User: A tryptophan sits among charged side chains on a mostly helical patch of sulfhydryl oxidase from Dinophyceae. What does an antibody Fv need to fit there?

The target, possibly one domain of the enzyme: MASLAETNETKDICGAQWLLLWSTAAYAPENPSKDDKVALDIFFNKFQDLCRHGPYAQGYSNALRDHGPAPTSSRRELMLWLCMAENRCRTTAGLATIRCRYSDLMSRWRYADGYL

The starting Fv: VH: QVQLQQSDAELVKPGASVKISCKASGYTFEDDFMHWAKQKPEQGLEWIGYIYAEEGEIKYNEKFKGKATLTADKSSSTAYMQLNSLTSEDSAVYFCKRLDPSHWGQGTTLTVSS VL: DIQMTQSPASLSVSVGETVTITCRASENIRDRLAWYQQKQGKSPQLLVYAGSKLADGVPSRFSGSGSGTQYSLKINSLQSEDFGSYYCQHNEFFILTFGGGTRLEIK

Co-folded model of the target and the binder:
């Protein structure tokens, strides 16, 4: 089942925005530093202020309402939160939800260490 | 429709154990986090912990480690919370709560009296 | 370990009055705060999230404000259905921390 980021259509602003979200989460440090936590918090928790007009913006706002702000304590917590946020967007759009398993998300969005 | 149906009120004696259930319907149970919270009379809500059945993950508020044990049965779509070594301080209403979308069970009243 | 201190513990007010309930966090929580209404015998209902954003279906007489360590819920022109208990919550994905609550009673 395709992620919202996987549409990769130039006319699909939501797909482009979600590719950035997933890439940023998957390449966050496993245990973020204090400075990393601040940057991740601003990025993920102010995203809806920057992306008010995307076709799925309401779903992201609903995820912030229902789950609370994106956690910054670990990459695992951040990626599970983002998966649940995508599912709110998918439900709003009438799409089937995806499973939120950390190992599957990491395999999908992050190359193995040492890849060039 | 999403529903979280909790087990009936319990009246128990000090020292006993109790197991409170929370049966989910209207969504895929293992795809979401199930939180538990405690509310004592005339006091606020306290978070107990969560279980995430998709990965078998359980997290507790440190205050409730040893007091509460969280489990889940995917086949019956039911989360459970066992409370051990009951005292009058455990008398409260206990809620289960789904994370996304946010939905609360109706609450289970536990009364521990001698 | 973030602590939430809510005040006042109770208020006795009349329909039509305006009230403000406050919540102080032990450290900067960067708007990770929600407000709930709880009617007697019922589960909590979300009013405000992210410090100031109104949940769907909540009347505009409710508003949240604040930042950093201090947050407020304001109820303009109280209606009879607004009496009950109110809670702030530090709103994180894996940890739920609640304030002590405010009981709003009819005078």
């Amino acid at each position: 089942m395709a992620s919202l980021a996987e549409t990769n259509e130039t006319k699909d602003i939501c797909g482009a925005q979600w590719l950035l979200l997933w890439s940023t989460a998957a390449y966050a440090p496993e245990n973020p530093s204090k400075d990393d936590k601040v940057a991740l918090d601003i990025f993920f928790n102010k995203f809806q202020d920057l992306c008010r007009h995307g076709p799925y913006a309401q779903g992201y706002s609903n995820a912030l309402r229902d789950h609370g702000p994106a956690p910054t304590s670990s990459r695992r917590e951040l990626m599970l939160w983002l998966c649940m946020a995508e599912n709110r967007c998918r439900t709003t759009a009438g799409l089937a939800t995806i499973r939120c398993r950390y190992s599957d998300l990491m395999s999908r969005w992050r190359y193995a260490d040492g890849y060039l | 429709q999403v529903q979280l149906q909790q087990s009936d009120a319990e009246l128990v004696k000090p020292g006993a154990s109790v197991k409170i259930s929370c049966k989910a319907s209207g969504y895929t149970f293992e795809d979401d986090f199930m939180h538990w919270a405690k509310q004592k009379p005339e006091q606020g809500l306290e978070w107990i912990g969560y279980i995430y059945a998709e990965e078998g993950e359980i997290k507790y508020n440190e205050k409730f480690k040893g007091k509460a044990t969280l489990t889940a049965d995917k086949s019956s779509s039911t989360a459970y919370m066992q409370l051990n070594s009951l005292t009058s301080e455990d008398s409260a209403v206990y809620f289960c709560k789904r994370l996304d979308p946010s939905h609360w069970g109706q609450g289970t009243t536990l009364t521990v009296s001698s | 370990d973030i602590q939430m201190t809510q005040s006042p513990a109770s208020l006795s007010v009349s329909v039509g009055e305006t009230v403000t309930i406050t919540c102080r966090a032990s450290e900067n929580i960067r708007d990770r705060l929600a407000w709930y209404q709880q009617k007697q015998g019922k589960s909590p209902q979300l009013l405000v999230y992210a410090g100031s954003k109104l949940a769907d279906g909540v009347p505009s007489r409710f508003s949240g404000s604040g930042s950093g360590t201090q947050y407020s819920l304001k109820i303009n022109s109280l209606q009879s259905e607004d009496f009950g208990s109110y809670y702030c919550q530090h709103n994180e994905f894996f940890i739920l921390t609640f304030g002590g609550g405010t009981r709003l009673e009819i005078k």

Expert: All structures and binding effects here are computational predictions, with no experimental measurements behind them. Numbering runs sequentially along each chain, not by an antibody scheme. Each candidate is compared with the working design, the best so far.

User: What does light-chain Arg32→Tyr do?

Expert: This CDR-L1 arginine forms a salt bridge with target Asp41, rests on Pro69 and hydrogen-bonds to the Ala70 backbone. The candidate comes out level in the prediction and is not kept. Tyrosine retains only the Pro69 contact, so the arginine's polar bonds appear replaceable.

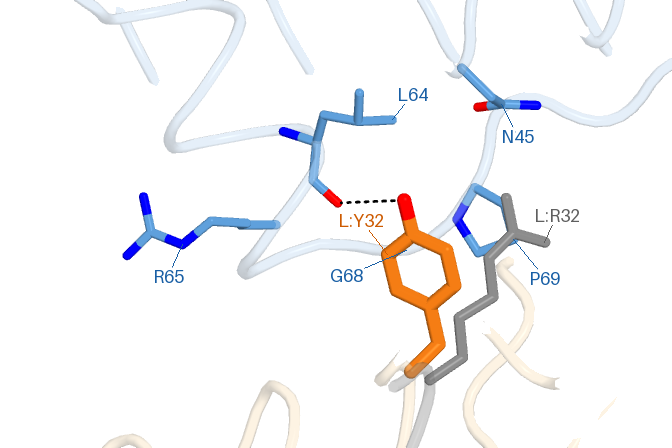
Light-chain Arg32→Tyr, with the old binder laid onto the new pose, the old side chain gray, the new one orange, and target residues including Asn45 and Pro69 blue. Each close-up shows one of several predicted models, with close polar atoms joined by dashes; the text follows the consensus of the predictions, so the two can differ.

User: And light-chain Asn91→Tyr?

Expert: The asparagine, in CDR-L3, only grazes target His67, Gly68 and Pro69. Predicted affinity is about unchanged, so it stays. Tyrosine settles against Gly68 and Pro69, but heavy-chain Arg98 now lies near target Arg88, and that repulsion may offset the added packing.

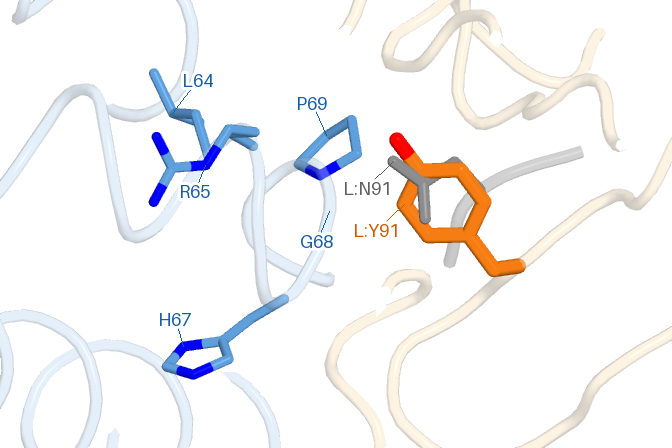
Light-chain Asn91→Tyr beside target His67, Gly68 and Pro69.

User: What about heavy-chain Asp31→Asn?

Expert: This CDR-H1 aspartate just brushes target Met84. The swap is expected to enhance affinity and enters the working design. Asparagine hydrogen-bonds to target Thr97, although heavy-chain Leu99 loses its packing against target His67. A neutral amide can donate hydrogen bonds as well as accept them, which probably suits the loop around Thr97.

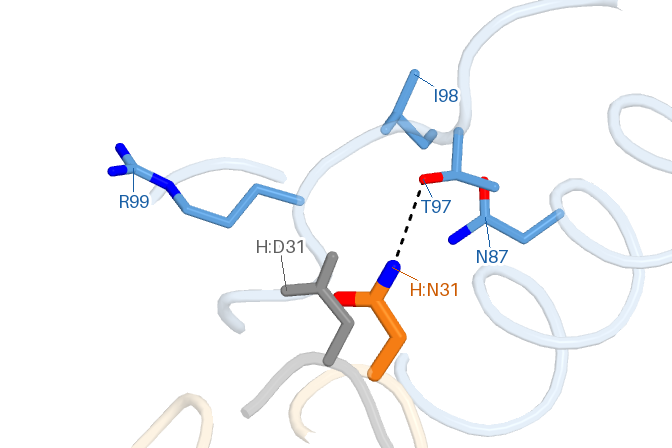
Heavy-chain Asp31→Asn near target Thr97, Ile98 and Arg99.

User: How do light-chain Arg32→Leu and Tyr49→Ile fare together?

Expert: The arginine contacts target Asp41, Pro69 and Ala70, while the framework tyrosine lies against target Arg65. This candidate comes out behind in the prediction and is dropped. Leucine keeps only Pro69, and isoleucine shifts to target Asp66, which heavy-chain Asp100 leaves. Losing both polar bonds and aromatic packing may be too much, though neither swap is isolated.

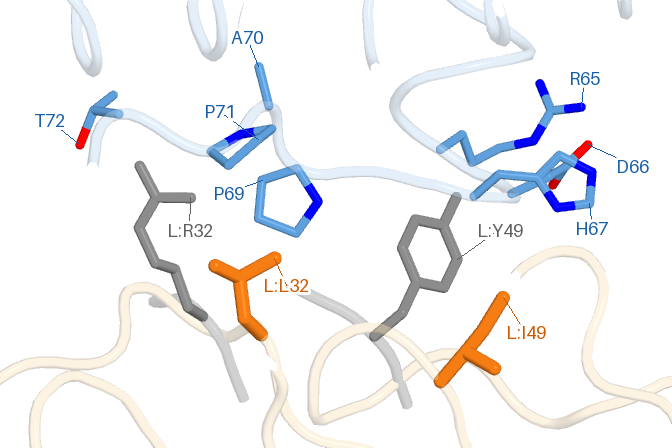
Light-chain Arg32→Leu and Tyr49→Ile with target Arg65, Asp66, Pro69 and Ala70.

User: What happens with heavy-chain Asp100→Pro?

Expert: The CDR-H3 aspartate presses against target Asp66 despite their shared negative charge. The swap is expected to make little difference and is not adopted. Proline contacts target Asp66 and His67 without that repulsion, suggesting the like charges cost little.

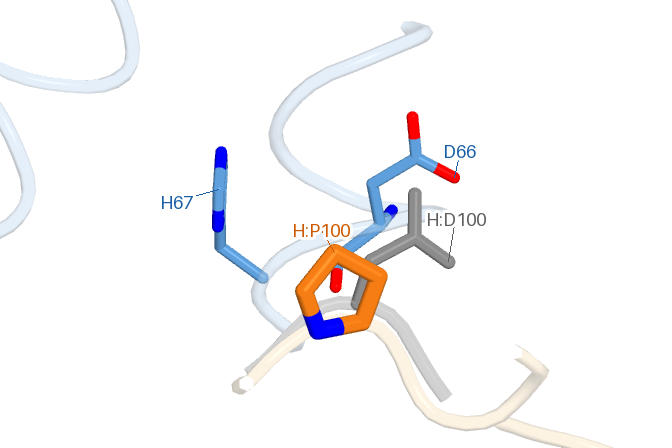
Heavy-chain Asp100→Pro beside target Asp66 and His67.

User: And heavy-chain Asp32→Phe with light-chain Asp56→Tyr?

Expert: The first aspartate, in CDR-H1, rests on target Met84, and the second, in CDR-L2, skims target Arg65. The pair is expected to reduce affinity sharply, so both aspartates stay. Phenylalanine still meets Met84, but tyrosine finds no steady partner. Heavy-chain Leu99 and Asp100 lose their packing on target Met84 and Asp66, respectively, so the added bulk may unsettle CDR-H3.

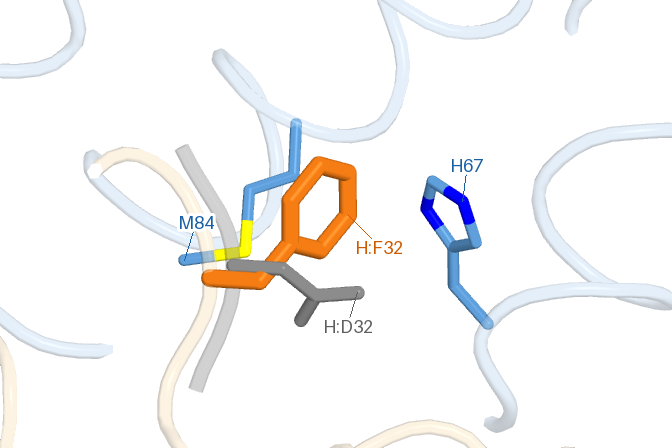
Heavy-chain Asp32→Phe near target His67 and Met84.

User: What about light-chain Glu92→Val and Phe93→Gly?

Expert: In CDR-L3, the glutamate hydrogen-bonds to target Ser73 and the Thr72 backbone, close to the like-charged Glu77. The phenylalanine covers target Pro71, Met84 and that tryptophan, Trp81. Together the swaps are expected to hurt and are left out. Valine makes no lasting contact, and glycine hardly reaches Glu77. New contacts elsewhere, including light-chain Phe94 on target Pro71, apparently fail to cover the combined loss.

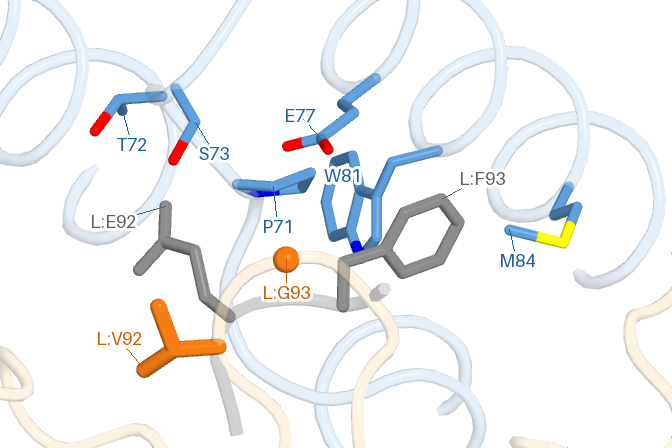
Light-chain Glu92→Val and Phe93→Gly with target Pro71, Thr72, Ser73 and Trp81.

User: Suppose light-chain Arg30→Gly accompanies Arg32→Tyr?

Expert: Both arginines form salt bridges with target Asp41, and the second also touches Pro69 and Ala70. The prediction is roughly a tie, leaving the working design as it is. Glycine has no stable contact, while tyrosine lies on target Gly68 and Pro69. Heavy-chain Leu99 regains target His67, so packing may make up for the missing bridges.

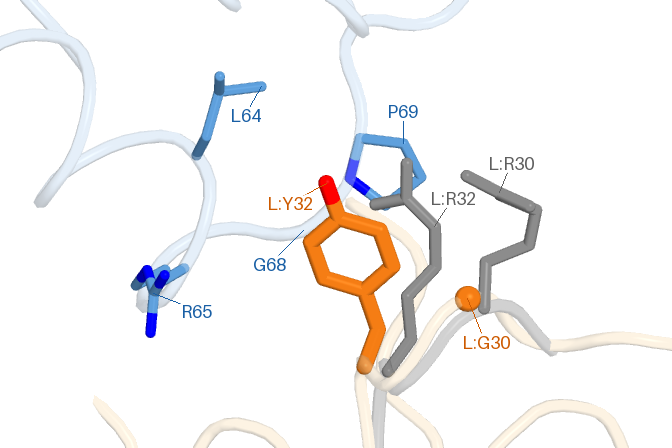
Light-chain Arg30→Gly and Arg32→Tyr near target Gly68 and Pro69, with the old binder laid onto the new pose.

User: And heavy-chain Asp100→Glu with light-chain Arg32→Tyr?

Expert: The aspartate sits against target Asp66, and the arginine engages target Asp41, Pro69 and Ala70. This candidate comes out ahead in the prediction, and both swaps carry forward. Glutamate stays beside Asp66, makes a backbone-to-backbone hydrogen bond with it, and forms a salt bridge with target Arg88, plausibly through its extra length. Tyrosine keeps Pro69 and both packs against and hydrogen-bonds to target Asp41 and Asn45. Since tyrosine alone changes little, the gain probably comes from glutamate or the combination.

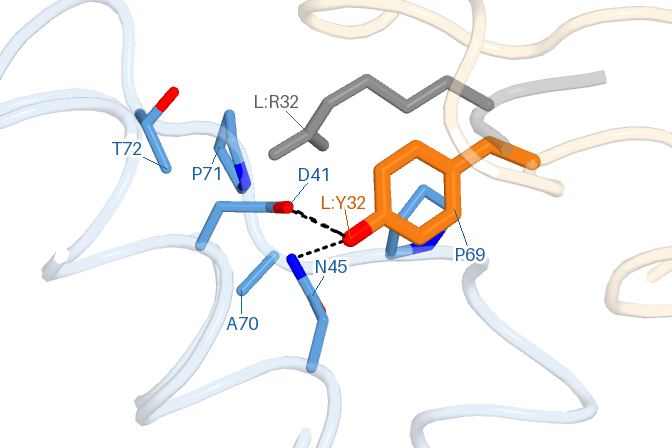
Light-chain Arg32→Tyr among target Asp41, Asn45 and Pro69.

User: What do heavy-chain Glu55→Asp and light-chain Phe93→Gly do?

Expert: The CDR-H2 glutamate pairs with target Arg76, leans on Arg101 and hydrogen-bonds to the Tyr102 backbone. The phenylalanine now rests on target Pro71 and Ser73. The pair is expected to help and joins the working design. Aspartate keeps just the Arg76 bridge, and glycine grazes target Pro71 and Glu77. Meanwhile, heavy-chain Asn31 gains packing on target Arg99 and Cys100, plus a hydrogen bond to the Cys100 backbone. Smaller side chains may let the Fv settle toward that loop.

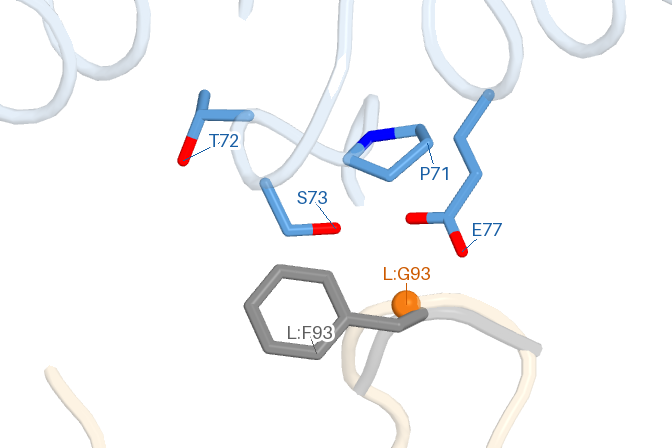
Light-chain Phe93→Gly beside target Pro71, Ser73 and Glu77.

User: How about heavy-chain Glu57→Val and Leu99→Gln?

Expert: The CDR-H2 glutamate also bridges to target Arg76, while the CDR-H3 leucine lightly touches target Asp66, His67 and Met84. The candidate falls far behind in the prediction and is discarded. Valine touches Arg76 but cannot pair with its charge, and glutamine only brushes His67. Heavy-chain Asn31 also loses its bonds to the target Ile98 and Cys100 backbone. These losses probably outweigh the hydrogen bonds gained elsewhere.

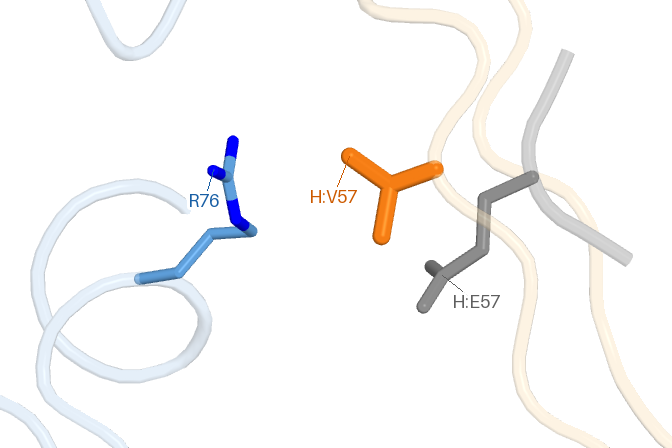
Heavy-chain Glu57→Val next to target Arg76.

User: And heavy-chain Asp32→Arg with light-chain Gly93→Ser?

Expert: The aspartate now has only faint contact with target Met84, as does the glycine with target Pro71 and Glu77. The swaps are expected to hurt badly, and neither is kept. Arginine finds no steady partner, and serine merely skims target Pro71, Ser73 and Glu77. Those local changes explain little. A likelier cause is that heavy-chain Asn31 again loses its backbone bonds to the target loop.

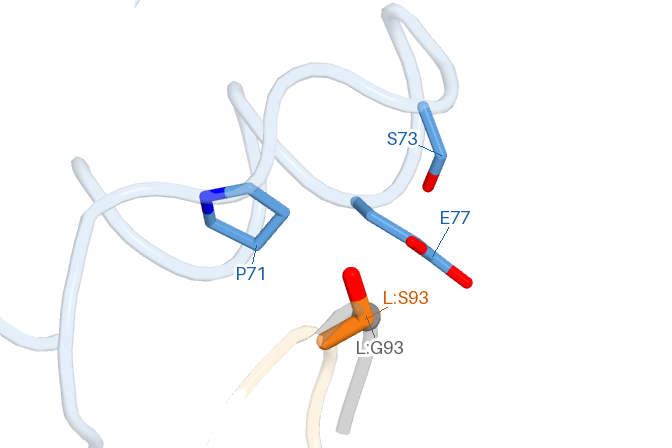
Light-chain Gly93→Ser near target Pro71, Ser73 and Glu77.

User: What about heavy-chain Asn31→Thr with light-chain Tyr32→Met?

Expert: The asparagine bonds to the target Ile98 and Cys100 backbone and lies against Arg99. The tyrosine bonds to target Asp41 and covers Asn45 and Pro69. This pair is expected to reduce affinity greatly and is set aside. Threonine scarcely reaches target Met84, Asn87 and Thr97, methionine keeps only Pro69, and heavy-chain Glu100 loses its bridge to target Arg88. Polar anchors vanish on both chains, and either swap could be responsible.

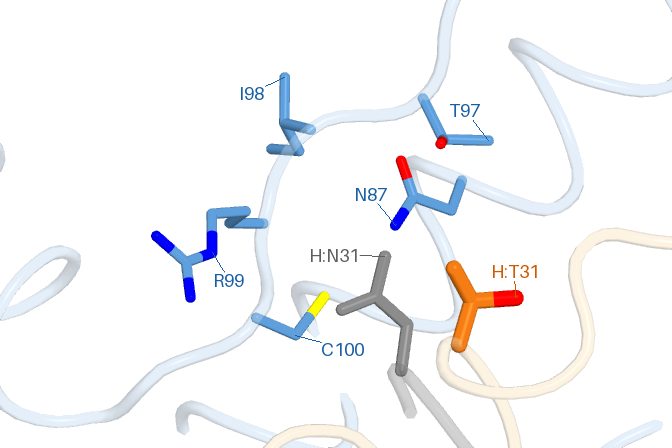
Heavy-chain Asn31→Thr with target Thr97, Ile98, Arg99 and Cys100.

User: How do heavy-chain Tyr52→Arg and Asp55→Val fare?

Expert: The CDR-H2 tyrosine rests on target Leu80 and bonds to the Cys100 backbone, and the aspartate pairs with target Arg76. The prediction puts this candidate behind, so both stay. Arginine preserves the tyrosine's contacts, but valine trades the salt bridge for packing on target Arg101. Heavy-chain Asn31 also lets go of target Arg99 and Cys100. A less acidic loop probably suits these arginines poorly.

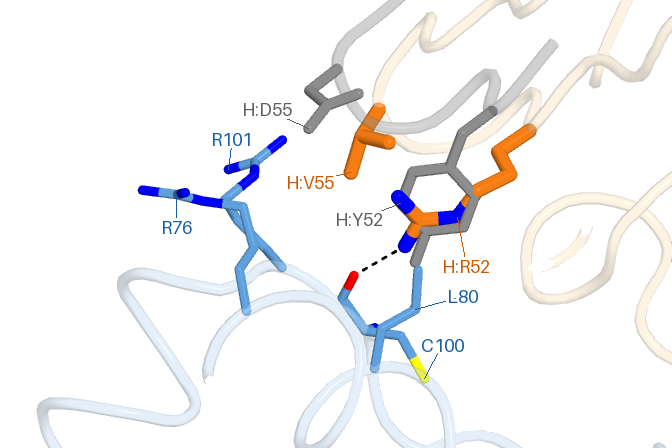
Heavy-chain Tyr52→Arg and Asp55→Val among target Arg76, Leu80, Cys100 and Arg101.

User: And heavy-chain Tyr52→Arg with light-chain Tyr49→Trp?

Expert: The first tyrosine contacts target Leu80 and Cys100, the second target Arg65. Expected affinity hardly moves, and the working design stands. Arginine keeps both contacts but approaches the like-charged target Arg76, while tryptophan spans target Leu64 and Arg65. The effects may cancel, or both may be small, which would implicate valine in the previous candidate.

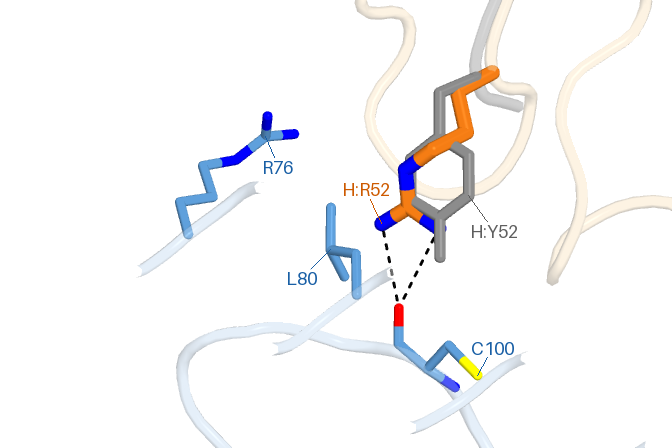
Heavy-chain Tyr52→Arg beside target Arg76, Leu80 and Cys100.

User: What does heavy-chain Tyr52→Glu do?

Expert: Again the tyrosine starts against target Leu80 and Cys100. The candidate comes out even in the prediction and is not retained. Glutamate bridges to target Arg76, but heavy-chain Glu57 loses that partner, and heavy-chain Lys59 loses target Glu77. The extra acid seems only to reshuffle charge pairs.

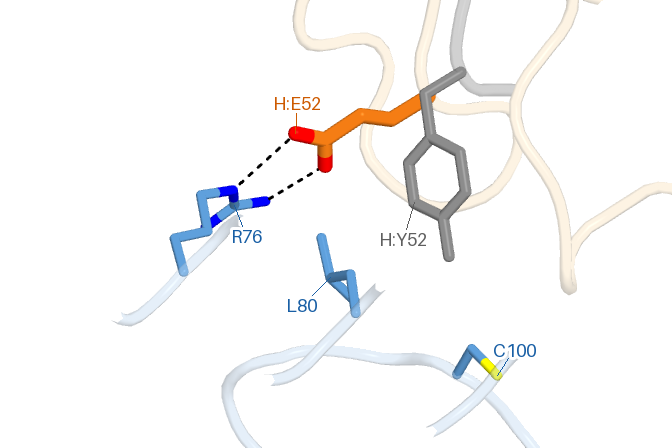
Heavy-chain Tyr52→Glu beside target Arg76, Leu80 and Cys100.

User: What about heavy-chain Leu99→Ser with light-chain Tyr32→Asn?

Expert: The leucine brushes target Asp66, His67 and Met84, and the tyrosine engages target Asp41, Asn45 and Pro69. The pair is expected to reduce affinity and is dropped. Serine makes only faint contacts, and asparagine retains just Pro69, perhaps being too short to reach further. Heavy-chain Glu100 also loses target Arg88, and light-chain Asn91 loses a bond to the target His67 backbone. The two swaps' shares cannot be separated.

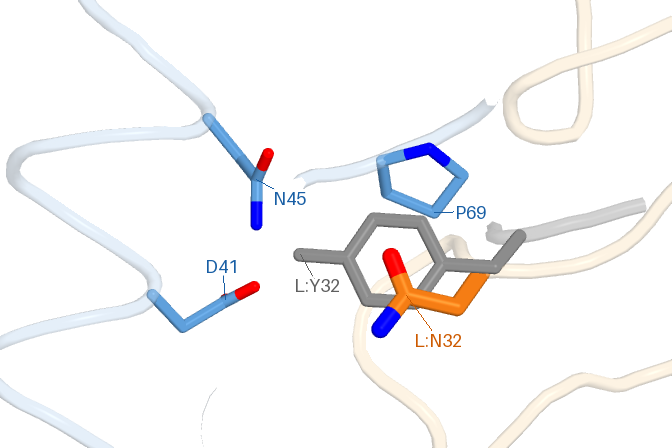
Light-chain Tyr32→Asn near target Asp41, Asn45 and Pro69.

User: And heavy-chain Asp55→Glu?

Expert: The aspartate pairs with target Arg76. This reversal comes out level in the prediction, so aspartate stays. Glutamate keeps the bridge and recovers target Arg101 and Tyr102, while heavy-chain Lys59 loses target Glu77. Either acid seems to serve, pointing to light-chain Phe93→Gly as the likelier source of the earlier joint gain.

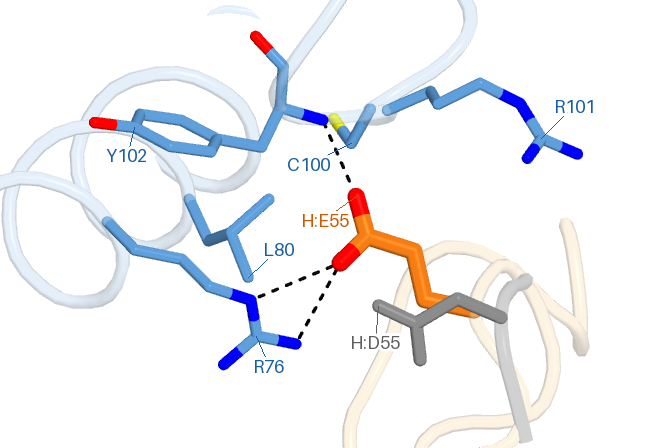
Heavy-chain Asp55→Glu with target Arg76, Arg101 and Tyr102.

User: Which design is best overall?

Expert: The one with heavy-chain Asp31→Asn, Glu55→Asp and Asp100→Glu, plus light-chain Arg32→Tyr and Phe93→Gly. It comes out far ahead of the start in the prediction, with a confidently modelled interface.

Its sequence: VH: QVQLQQSDAELVKPGASVKISCKASGYTFENDFMHWAKQKPEQGLEWIGYIYAEDGEIKYNEKFKGKATLTADKSSSTAYMQLNSLTSEDSAVYFCKRLEPSHWGQGTTLTVSS VL: DIQMTQSPASLSVSVGETVTITCRASENIRDYLAWYQQKQGKSPQLLVYAGSKLADGVPSRFSGSGSGTQYSLKINSLQSEDFGSYYCQHNEGFILTFGGGTRLEIK

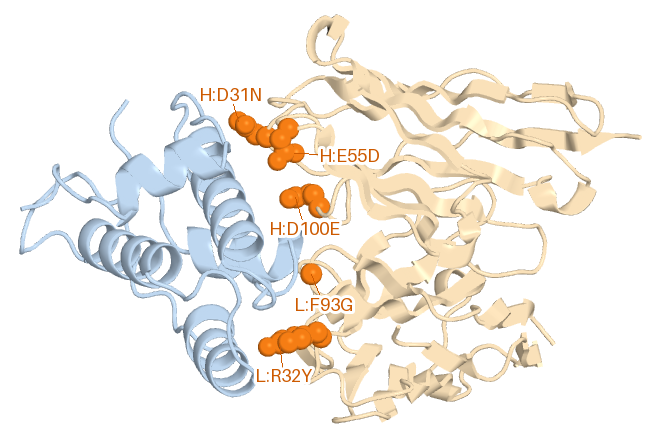
The whole final complex, with the target pale blue, the binder pale orange and side chains that differ from the start as orange spheres.

User: So what does this target want from a binder?

Expert: The predictions favor a neutral amide at heavy-chain 31, bonding to the target Ile98 and Cys100 backbone. They favor acids at heavy-chain 54, 55 and 57, facing target Arg101 and Arg76. Heavy-chain Glu100, reaching target Arg88, does well together with light-chain Tyr32, spanning target Asp41, Asn45 and Pro69. Aromatic rings supply packing, with heavy-chain Phe33 on target Met84, light-chain Phe94 on target Trp81 and light-chain Tyr49 on target Arg65. Glycine is favored at light-chain 93 when the neighbouring Glu92 is kept, while heavy-chain 52 tolerates either charge.

The predictions argue against valine in place of the acids facing target Arg76, bulky residues at heavy-chain 32, and leucine, methionine or asparagine at light-chain 32, though all these warnings come from paired swaps. Most of the steepest predicted losses coincide with heavy-chain 31 losing its hold on the target backbone, so that contact is worth checking even after a distant swap.